The binder, an antibody Fv, covers a surface of a bacterial Sce7726 family protein made up of two helical stretches, an exposed loop leading into a strand, and the C-terminal tail. The surface mixes charged and polar side chains with hydrophobic ones.

Target sequence: MKMAEETVGDSEIRDALSRFISNKYKDKTSTFLIEELGLCRGQVRVDFVVVERLLHGFEIKSDKDDLRRLTRQVDFYSRVLDKATIVVGTRHLIKMQNSVPDWWGILCYEHKANGLHFNTIRLERKNPQRDPRSLVELLWLDEAIALLEGKNAAMGVRSKPRRYVWDKVCRYFEVEEIAKNVREVLKERVMTRALQQPS

Starting design: VH: EVQLVESGGGLVQPGGSLRLSCEASEITISKFDMNWVRQAPGKGLEWVSIIDRFGDTSYADSVKGRFTISRDNSKNTMYLQMNSLRAEDTAVYYCARFVHGVGFDFWGQGTLVTVSS VL: QSVLTQPPSVSAAPGQKVTISCSGSSSNIGLNSVSWYQQLPGTAPKLLIYDKDKRISGIPDRFSGSKSGTSATLGITGLQTGDEADYYCGTWDNSTSSWVFGGGTKLTVL

This is the structural model for those sequences.
């Protein structure tokens, strides 16, 4: 007999996770939460990303989700994120401990009498390797050109396709330089959006 | 345009109580981190309290245990219950919206609280 | 009082430049975004500058901000009599888990 209690709605899990993340970071005004961040030219979307000194992504796999996309999501998220956490229900918990890299964190939600609670099964660690090309693809064209201008390397790039600009940024910058700029740009986008939507 | 309107200020004796209200229009206060900031006459700004979009609260040490921030989402109104008032609580009290990374981008015009015997 | 230190007053003639400093610590300005507020006489504060150097829409570019280490600076060029106001810096303080403002700086235009 399938119970309604086992079918926790996607919006309920997302709201509870958003509160959990916000409480963890609420003391810092330089910490930003982004929902549905597209990676790798929109091929995947991360449920939540916290931007602070690091990019920390959270992906929800509820009890009703299948895991067919998990391998692809893990691959693409691992190219970009500094830290990653899979958020699972109890149905998937045992499988998940062997389905994500060991530097990924695991957070398990469970429904208790007073609402959804999250248990830390495994803490995340810093990503051992990121892909500079996947990072630079998060920048808009003008943002990527601005990086090249700072190195006096932007001559003629406005007449080139975006792919040429991305490749050039990867040649002129180390991965951590690119990652730092991506984090700053993402923060600026969040602040700008908030100021444009006062209500 | 967004408006935040404070009310409930007045003259009160030390040890007394007062309840301030902040009624909002063109902004849904339950979606934002809403705050009280006060300013004693001739003095600077002092942050007092926050109620975040999840209803969680925090207070400056100077008011902790005496003041309680709350809101009524159906009335789009935030409150500050002030108990055990002291002379140093005399100030104009502002309601303000806080935005992460930005600060306080909307302010009301304030309501004056005077604590005097 | 305030953990952020500002000069109590600054003054300059119309057309001149002033700077207003805001000194904090590694637990506040060193870690967190800084914002600047203008309070014209008899009015509520108004946000001018956020995230150290970004202007709110409608604020002229003669207002500027910067941050270095544990200090922040508000600059005003082309000073006008309408700039006469109190100016406050503000930031989050991690050590007290609270928002803090500087003590304020009264700008006089002579």
């Amino acid at each position: 007999m399938k119970m309604a209690e086992e079918t926790v709605g996607d919006s309920e899990i997302r709201d509870a996770l958003s509160r959990f993340i916000s409480n963890k970071y609420k003391d810092k005004t330089s910490t930003f939460l982004i929902e549905e961040l597209g990676l790798c030219r929109g091929q995947v979307r991360v449920d939540f990303v916290v931007v602070e000194r690091l990019l920390h992504g959270f992906e929800i796999k509820s009890d009703k989700d299948d895991l067919r996309r998990l391998t692809r999501q893990v691959d693409f998220y691992s190219r970009v994120l500094d830290k990653a956490t899979i958020v699972v229900g109890t149905r998937h918990l045992i499988k998940m401990q062997n389905s994500v890299p060991d530097w990924w964190g695991i957070l398990c939600y469970e429904h208790k009498a007073n609402g959804l609670h999250f248990n830390t099964i495994r803490l995340e660690r810093k990503n051992p390797q990121r892909d500079p090309r996947s990072l630079v693809e998060l920048l808009w064209l003008d943002e990527a050109i601005a990086l090249l201008e700072g190195k006096n390397a932007a001559m003629g790039v406005r007449s080139k396709p975006r792919r040429y600009v991305w490749d050039k940024v990867c040649r002129y910058f180390e991965v951590e330089e690119i990652a730092k700029n991506v984090r700053e740009v993402l923060k600026e986008r969040v602040m700008t959006r908030a100021l444009q939507q006062p209500s | 345009e967004v408006q935040l309107v404070e009310s409930g200020g007045g003259l009160v004796q030390p040890g007394g109580s007062l309840r301030l209200s902040c009624e909002a229009s063109e902004i849904t206060i339950s979606k934002f981190d809403m705050n009280w900031v006060r300013q004693a006459p001739g003095k600077g700004l002092e942050w007092v309290s926050i109620i975040d979009r999840f209803g969680d609260t925090s207070y400056a040490d100077s008011v902790k245990g005496r003041f309680t921030i709350s809101r009524d989402n159906s009335k789009n109104t935030m409150y500050l219950q002030m108990n055990s008032l002291r002379a140093e609580d005399t100030a104009v009290y502002y309601c303000a919206r806080f935005v992460h990374g930005v600060g306080f981008d909307f302010w009301g015009q304030g309501t004056l609280v005077t604590v005097s015997s | 009082q305030s953990v952020l230190t500002q000069p109590p007053s600054v003054s300059a003639a119309p057309g001149q430049k002033v700077t207003i400093s805001c000194s904090g610590s590694s637990s506040n300005i060193g870690l967190n975004s800084v914002s600047w507020y203008q309070q014209l006489p008899g009015t509520a504060p108004k946000l001018l500058i956020y995230d150290k150097d970004k202007r709110i829409s409608g604020i002229p570019d003669r207002f500027s901000g910067s941050k270095s280490g544990t200090s922040a600076t508000l600059g005003i060029t082309g000073l006008q009599t309408g700039d006469e106001a109190d100016y406050y810096c503000g930031t989050w303080d991690n050590s007290t888990s609270s928002w803090v403002f500087g003590g304020g700086t009264k700008l006089t235009v002579l």

Residues are numbered sequentially along each chain. Every structure and effect on binding described here is computed from a model of the interface, and none is measured. Each mutation is made in the baseline, the best design up to that point.

## Trial 1: light-chain Trp92

Arginine is put in place of light-chain Trp92, which lies against target Asp27 and Thr29 and hydrogen-bonds to the Asp27 backbone. With arginine, the binder is predicted to grip the target far worse. No reliable binding arrangement emerges. A positive charge might seem suited to Asp27, but probably cannot replace the broad, rigid ring.

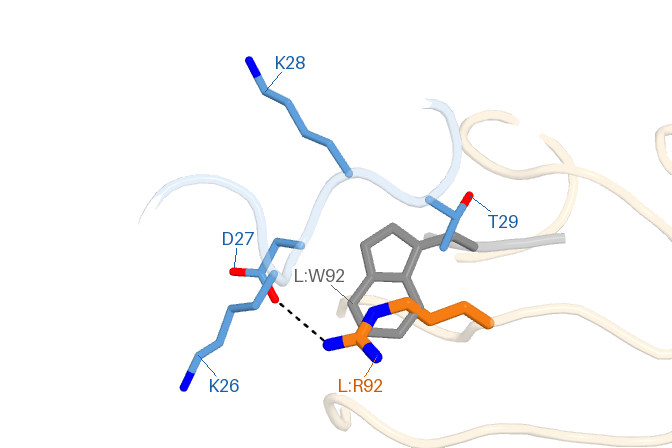
Light-chain Trp92 (gray, old side chain) changed to arginine (orange, new side chain), beside target Lys26 to Thr29 (blue). Here and below, any dashes link polar atoms that lie close in one sampled model; a bond that most other predictions lack is treated as absent in the text.

## Trial 2: light-chain Ser33

Leucine replaces light-chain Ser33, which only grazes target Ser30. For this variant, predicted affinity declines sharply. The complex cannot be modelled with confidence, perhaps because a branched hydrocarbon crowds a small, polar site.

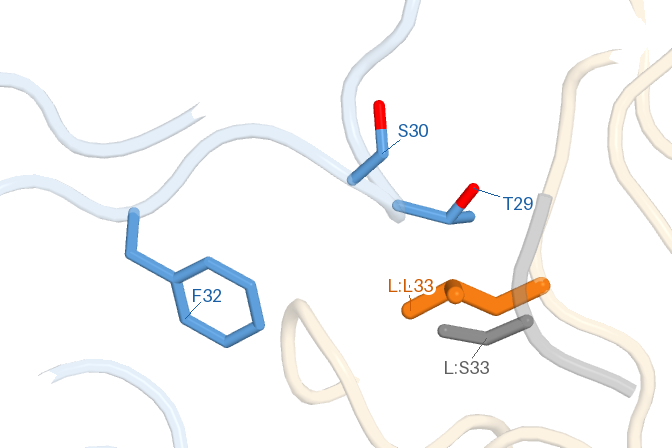
Leucine in place of light-chain Ser33, with target Thr29, Ser30 and Phe32.

## Trial 3: light-chain Tyr50

Leucine takes the place of light-chain Tyr50, a framework residue resting on target Met191 and Leu195. On evaluation, this binder is expected to bind far more weakly than the baseline. Its placement is uncertain. Leucine is hydrophobic but may lack the reach and flat face needed to cover both residues.

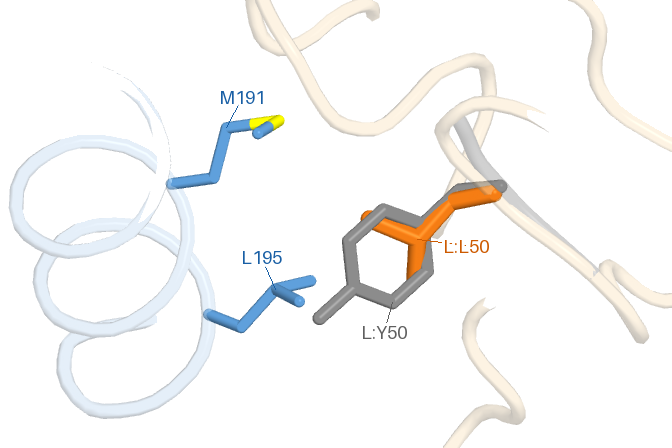
Leucine in place of light-chain Tyr50, overlaid on the baseline's pose, with target Met191 and Leu195.

## Trial 4: light-chain Lys54

Histidine replaces light-chain Lys54, which lies against target Glu188. With histidine, the modelled grip is worse. No dependable pose is found. The shorter, mostly neutral side chain plausibly complements the glutamate less well than lysine does.

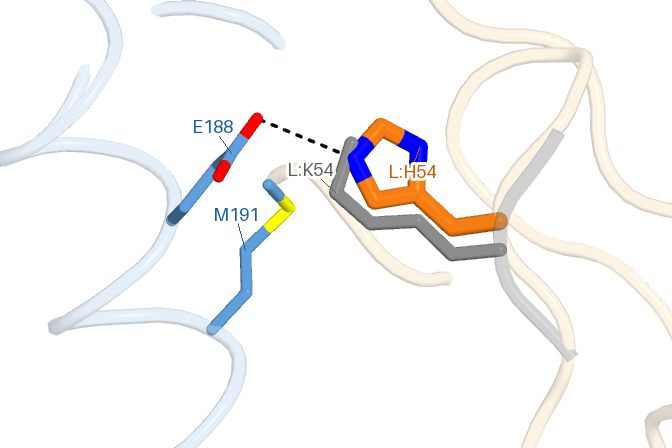
Histidine in place of light-chain Lys54, with target Glu188 and Met191.

## Trial 5: light-chain Asn32

Glutamine is put in place of light-chain Asn32, which brushes target Lys28, Thr29 and Ser30. For this variant, predicted affinity improves, and it becomes the baseline. Gln32 hydrogen-bonds to the backbone of Asp27 and Thr29 and to the Thr29 side chain. The extra methylene apparently brings the same amide group within reach of the loop.

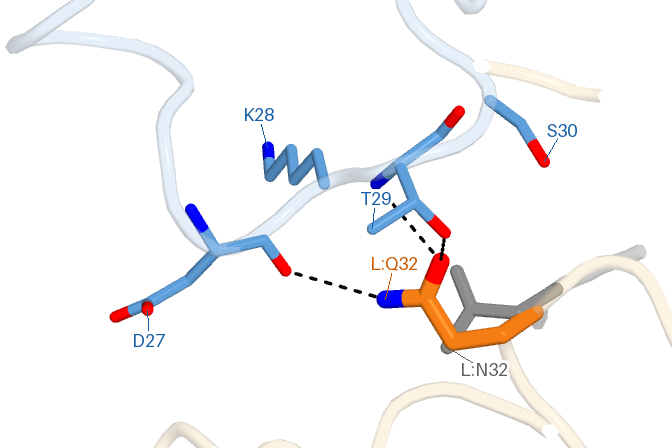
Glutamine in place of light-chain Asn32, with target Asp27 to Ser30.

## Trial 6: light-chain Gln32

Tyrosine replaces light-chain Gln32, the amide now bonded to target Asp27 and Thr29. This binder is computed to bind far more weakly than the baseline, so glutamine stays. The model finds no convincing fit. A bulky ring with a single hydroxyl probably cannot reproduce the amide's bonding geometry.

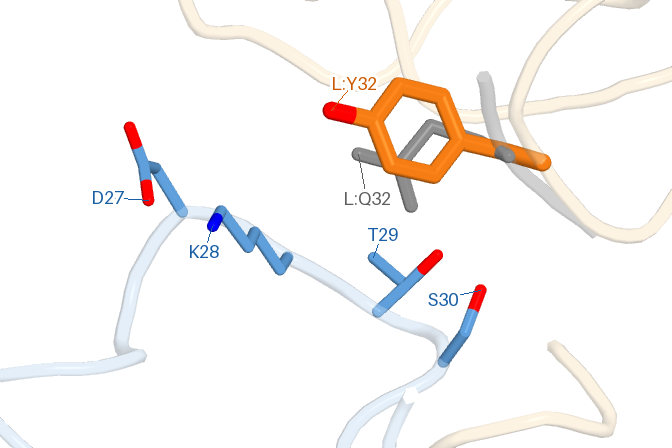
Tyrosine in place of light-chain Gln32, with target Asp27 to Ser30.

## Trial 7: light-chain Asp51

Glutamate takes the place of light-chain Asp51, which sits against target Met191. With glutamate, the predicted grip is far worse. The binder has no well-defined position on the target. Since the charge is unchanged, the added length is the likely difficulty.

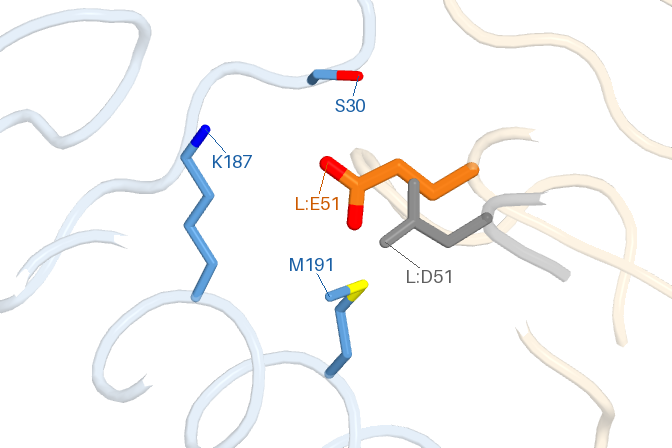
Glutamate in place of light-chain Asp51, with target Ser30, Lys187 and Met191.

## Trial 8: heavy-chain Arg97

Isoleucine replaces heavy-chain Arg97, which contacts target Pro198 and hydrogen-bonds to the backbone of Ala194 and Pro198. For this variant, computed affinity falls steeply. No trustworthy complex results. Isoleucine's side chain cannot donate hydrogen bonds, and its branching may also disturb the base of CDR-H3.

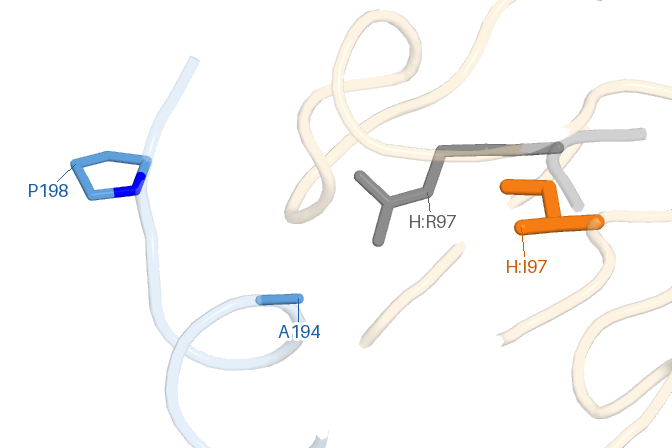
Isoleucine in place of heavy-chain Arg97, with target Ala194 and Pro198.

## Trial 9: heavy-chain His100

Lysine is put in place of heavy-chain His100, which rests on target Thr29 and hydrogen-bonds to the Thr31 backbone. This binder is predicted to bind more strongly than the baseline and succeeds it. Lys100 makes the same contacts, so they do not explain the gain. A flexible, charged donor may simply meet the backbone more easily.

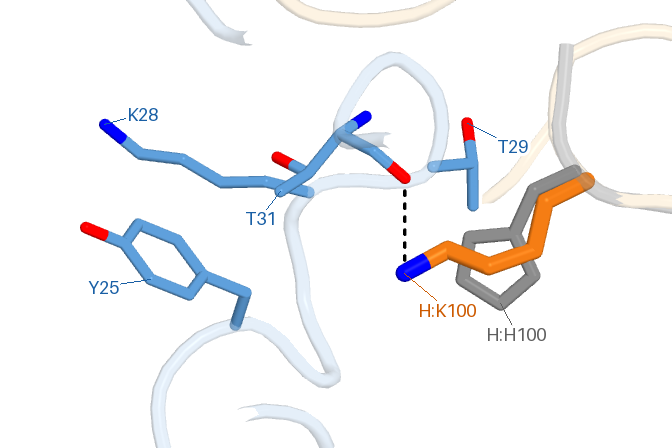
Lysine in place of heavy-chain His100, with target Tyr25, Lys28, Thr29 and Thr31.

## Trial 10: heavy-chain Asp105

Proline replaces heavy-chain Asp105, which lies against target Leu195. With proline, the modelled grip is better, and the mutation is carried forward. Pro105 keeps that contact, heavy-chain Phe106 joins it on Leu195, and light-chain Asn94 gains a hydrogen bond to the target's Asp27 backbone. A nonpolar ring probably suits leucine better than a carboxylate does, and may stiffen CDR-H3. Heavy-chain Arg97 loses its contacts with Ala194 and Pro198, so isoleucine's earlier cost may involve more than those bonds.

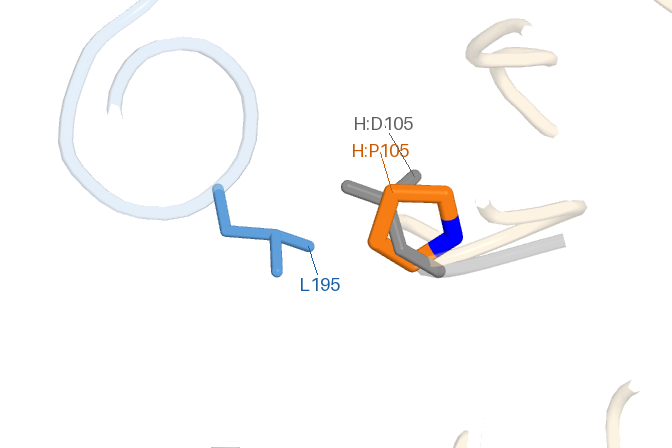
Proline in place of heavy-chain Asp105, with target Leu195.

## Trial 11: light-chain Ile56

Glutamine takes the place of light-chain Ile56, another neighbor of target Leu195. For this variant, predicted affinity holds steady, and isoleucine is kept. Gln56 still meets Leu195, presumably through its methylenes, while heavy-chain Val2 gains a backbone hydrogen bond with target Gln197. The position seems to tolerate a polar tip.

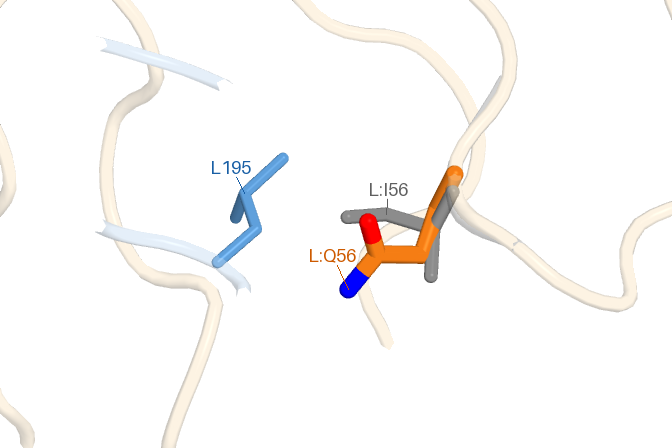
Glutamine in place of light-chain Ile56, with target Leu195.

## Trial 12: heavy-chain Phe98

Serine replaces heavy-chain Phe98, which makes only glancing contact with target Thr29. This binder is expected to bind far more weakly than the baseline. Ser98 has no stable partner on the target, heavy-chain Lys100 loses its bond to Thr31, and heavy-chain Phe106 leaves Leu195. These indirect losses suggest that the ring supports the shape of CDR-H3.

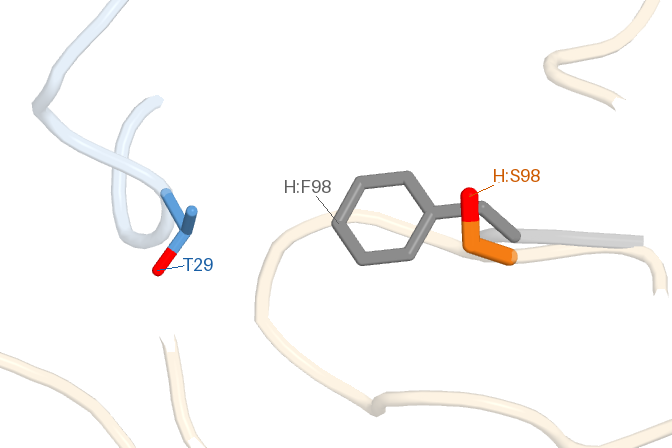
Serine in place of heavy-chain Phe98, with target Thr29.

## Trial 13: heavy-chain Phe106

Tryptophan is put in place of heavy-chain Phe106, which rests on target Leu195. With tryptophan, the predicted grip is about the same, and the baseline stands. Trp106 only skims target Gln196, Gln197 and Pro198. In the heavy chain, Val2 gains a backbone bond with Gln197, Arg97 regains the Ala194 backbone, and Lys100 trades the Thr31 backbone for that of Tyr25. Gains and losses appear to cancel.

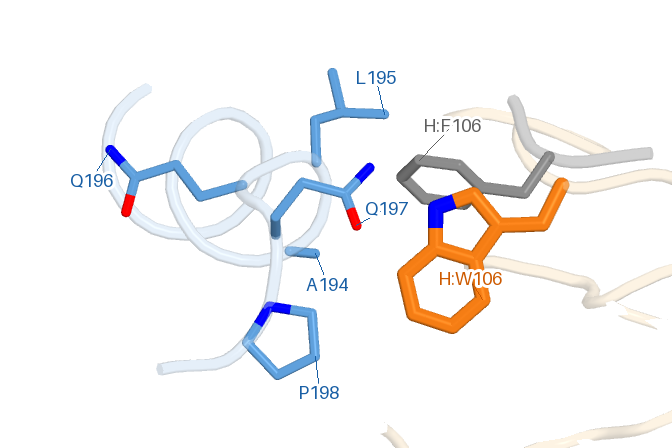
Tryptophan in place of heavy-chain Phe106, with target Ala194 to Pro198.

## Trial 14: heavy-chain Glu26

Tyrosine replaces heavy-chain Glu26, which grazes target Pro198. For this variant, computed affinity is essentially unchanged, and glutamate is retained. Tyr26 is just as loosely engaged, although heavy-chain Lys100 gains a bond to the target's Tyr25 backbone. Position 26 is probably too peripheral to matter much.

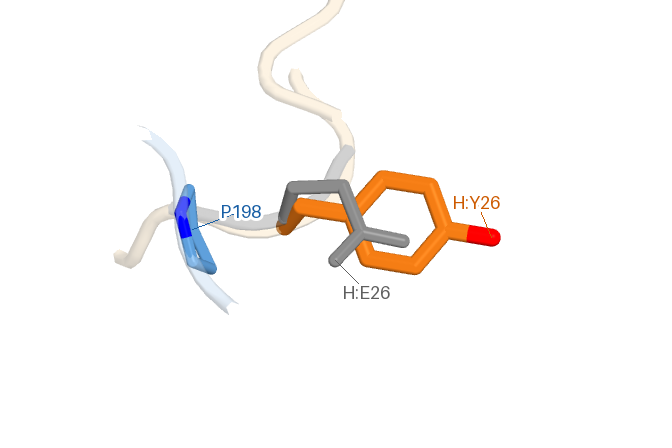
Tyrosine in place of heavy-chain Glu26, with target Pro198.

## What the target asks of a binder

The best design overall carries glutamine in place of light-chain Asn32, lysine in place of heavy-chain His100 and proline in place of heavy-chain Asp105. It is predicted to bind far better than the starting design, with moderate confidence in the modelled interface.

Final design: VH: EVQLVESGGGLVQPGGSLRLSCEASEITISKFDMNWVRQAPGKGLEWVSIIDRFGDTSYADSVKGRFTISRDNSKNTMYLQMNSLRAEDTAVYYCARFVKGVGFPFWGQGTLVTVSS VL: QSVLTQPPSVSAAPGQKVTISCSGSSSNIGLQSVSWYQQLPGTAPKLLIYDKDKRISGIPDRFSGSKSGTSATLGITGLQTGDEADYYCGTWDNSTSSWVFGGGTKLTVL

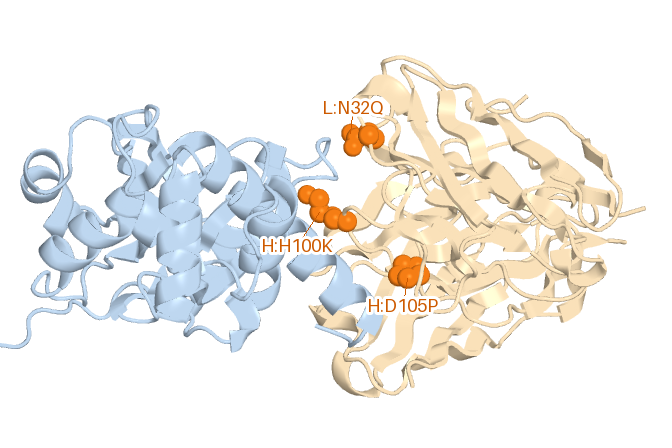
The final complex, with the target pale blue, the binder pale orange and side chains that differ from the start as orange spheres.

Along the target loop from Asp27 to Thr31, the predictions favor hydrogen-bonding side chains that reach the backbone: glutamine at light-chain 32 and lysine at heavy-chain 100, alongside tryptophan at light-chain 92 and a small serine at light-chain 33. Over target Met191 and Leu195 they favor rings, notably light-chain Tyr50 and heavy-chain Pro105, flanked by the short light-chain Asp51 and by light-chain Lys54 facing Glu188. Heavy-chain Phe54 and Asp56 engage the helix around target Arg19, but their importance is untested.

Light-chain 56 and heavy-chain 26 and 106 tolerate the substitutions tried. The predictions argue against added bulk at light-chain 33 and 51, a ring at light-chain 32, and removing the aromatics at light-chain 50 and 92. They also favor keeping heavy-chain Arg97 and Phe98, which may support CDR-H3 even when they make little contact with the target.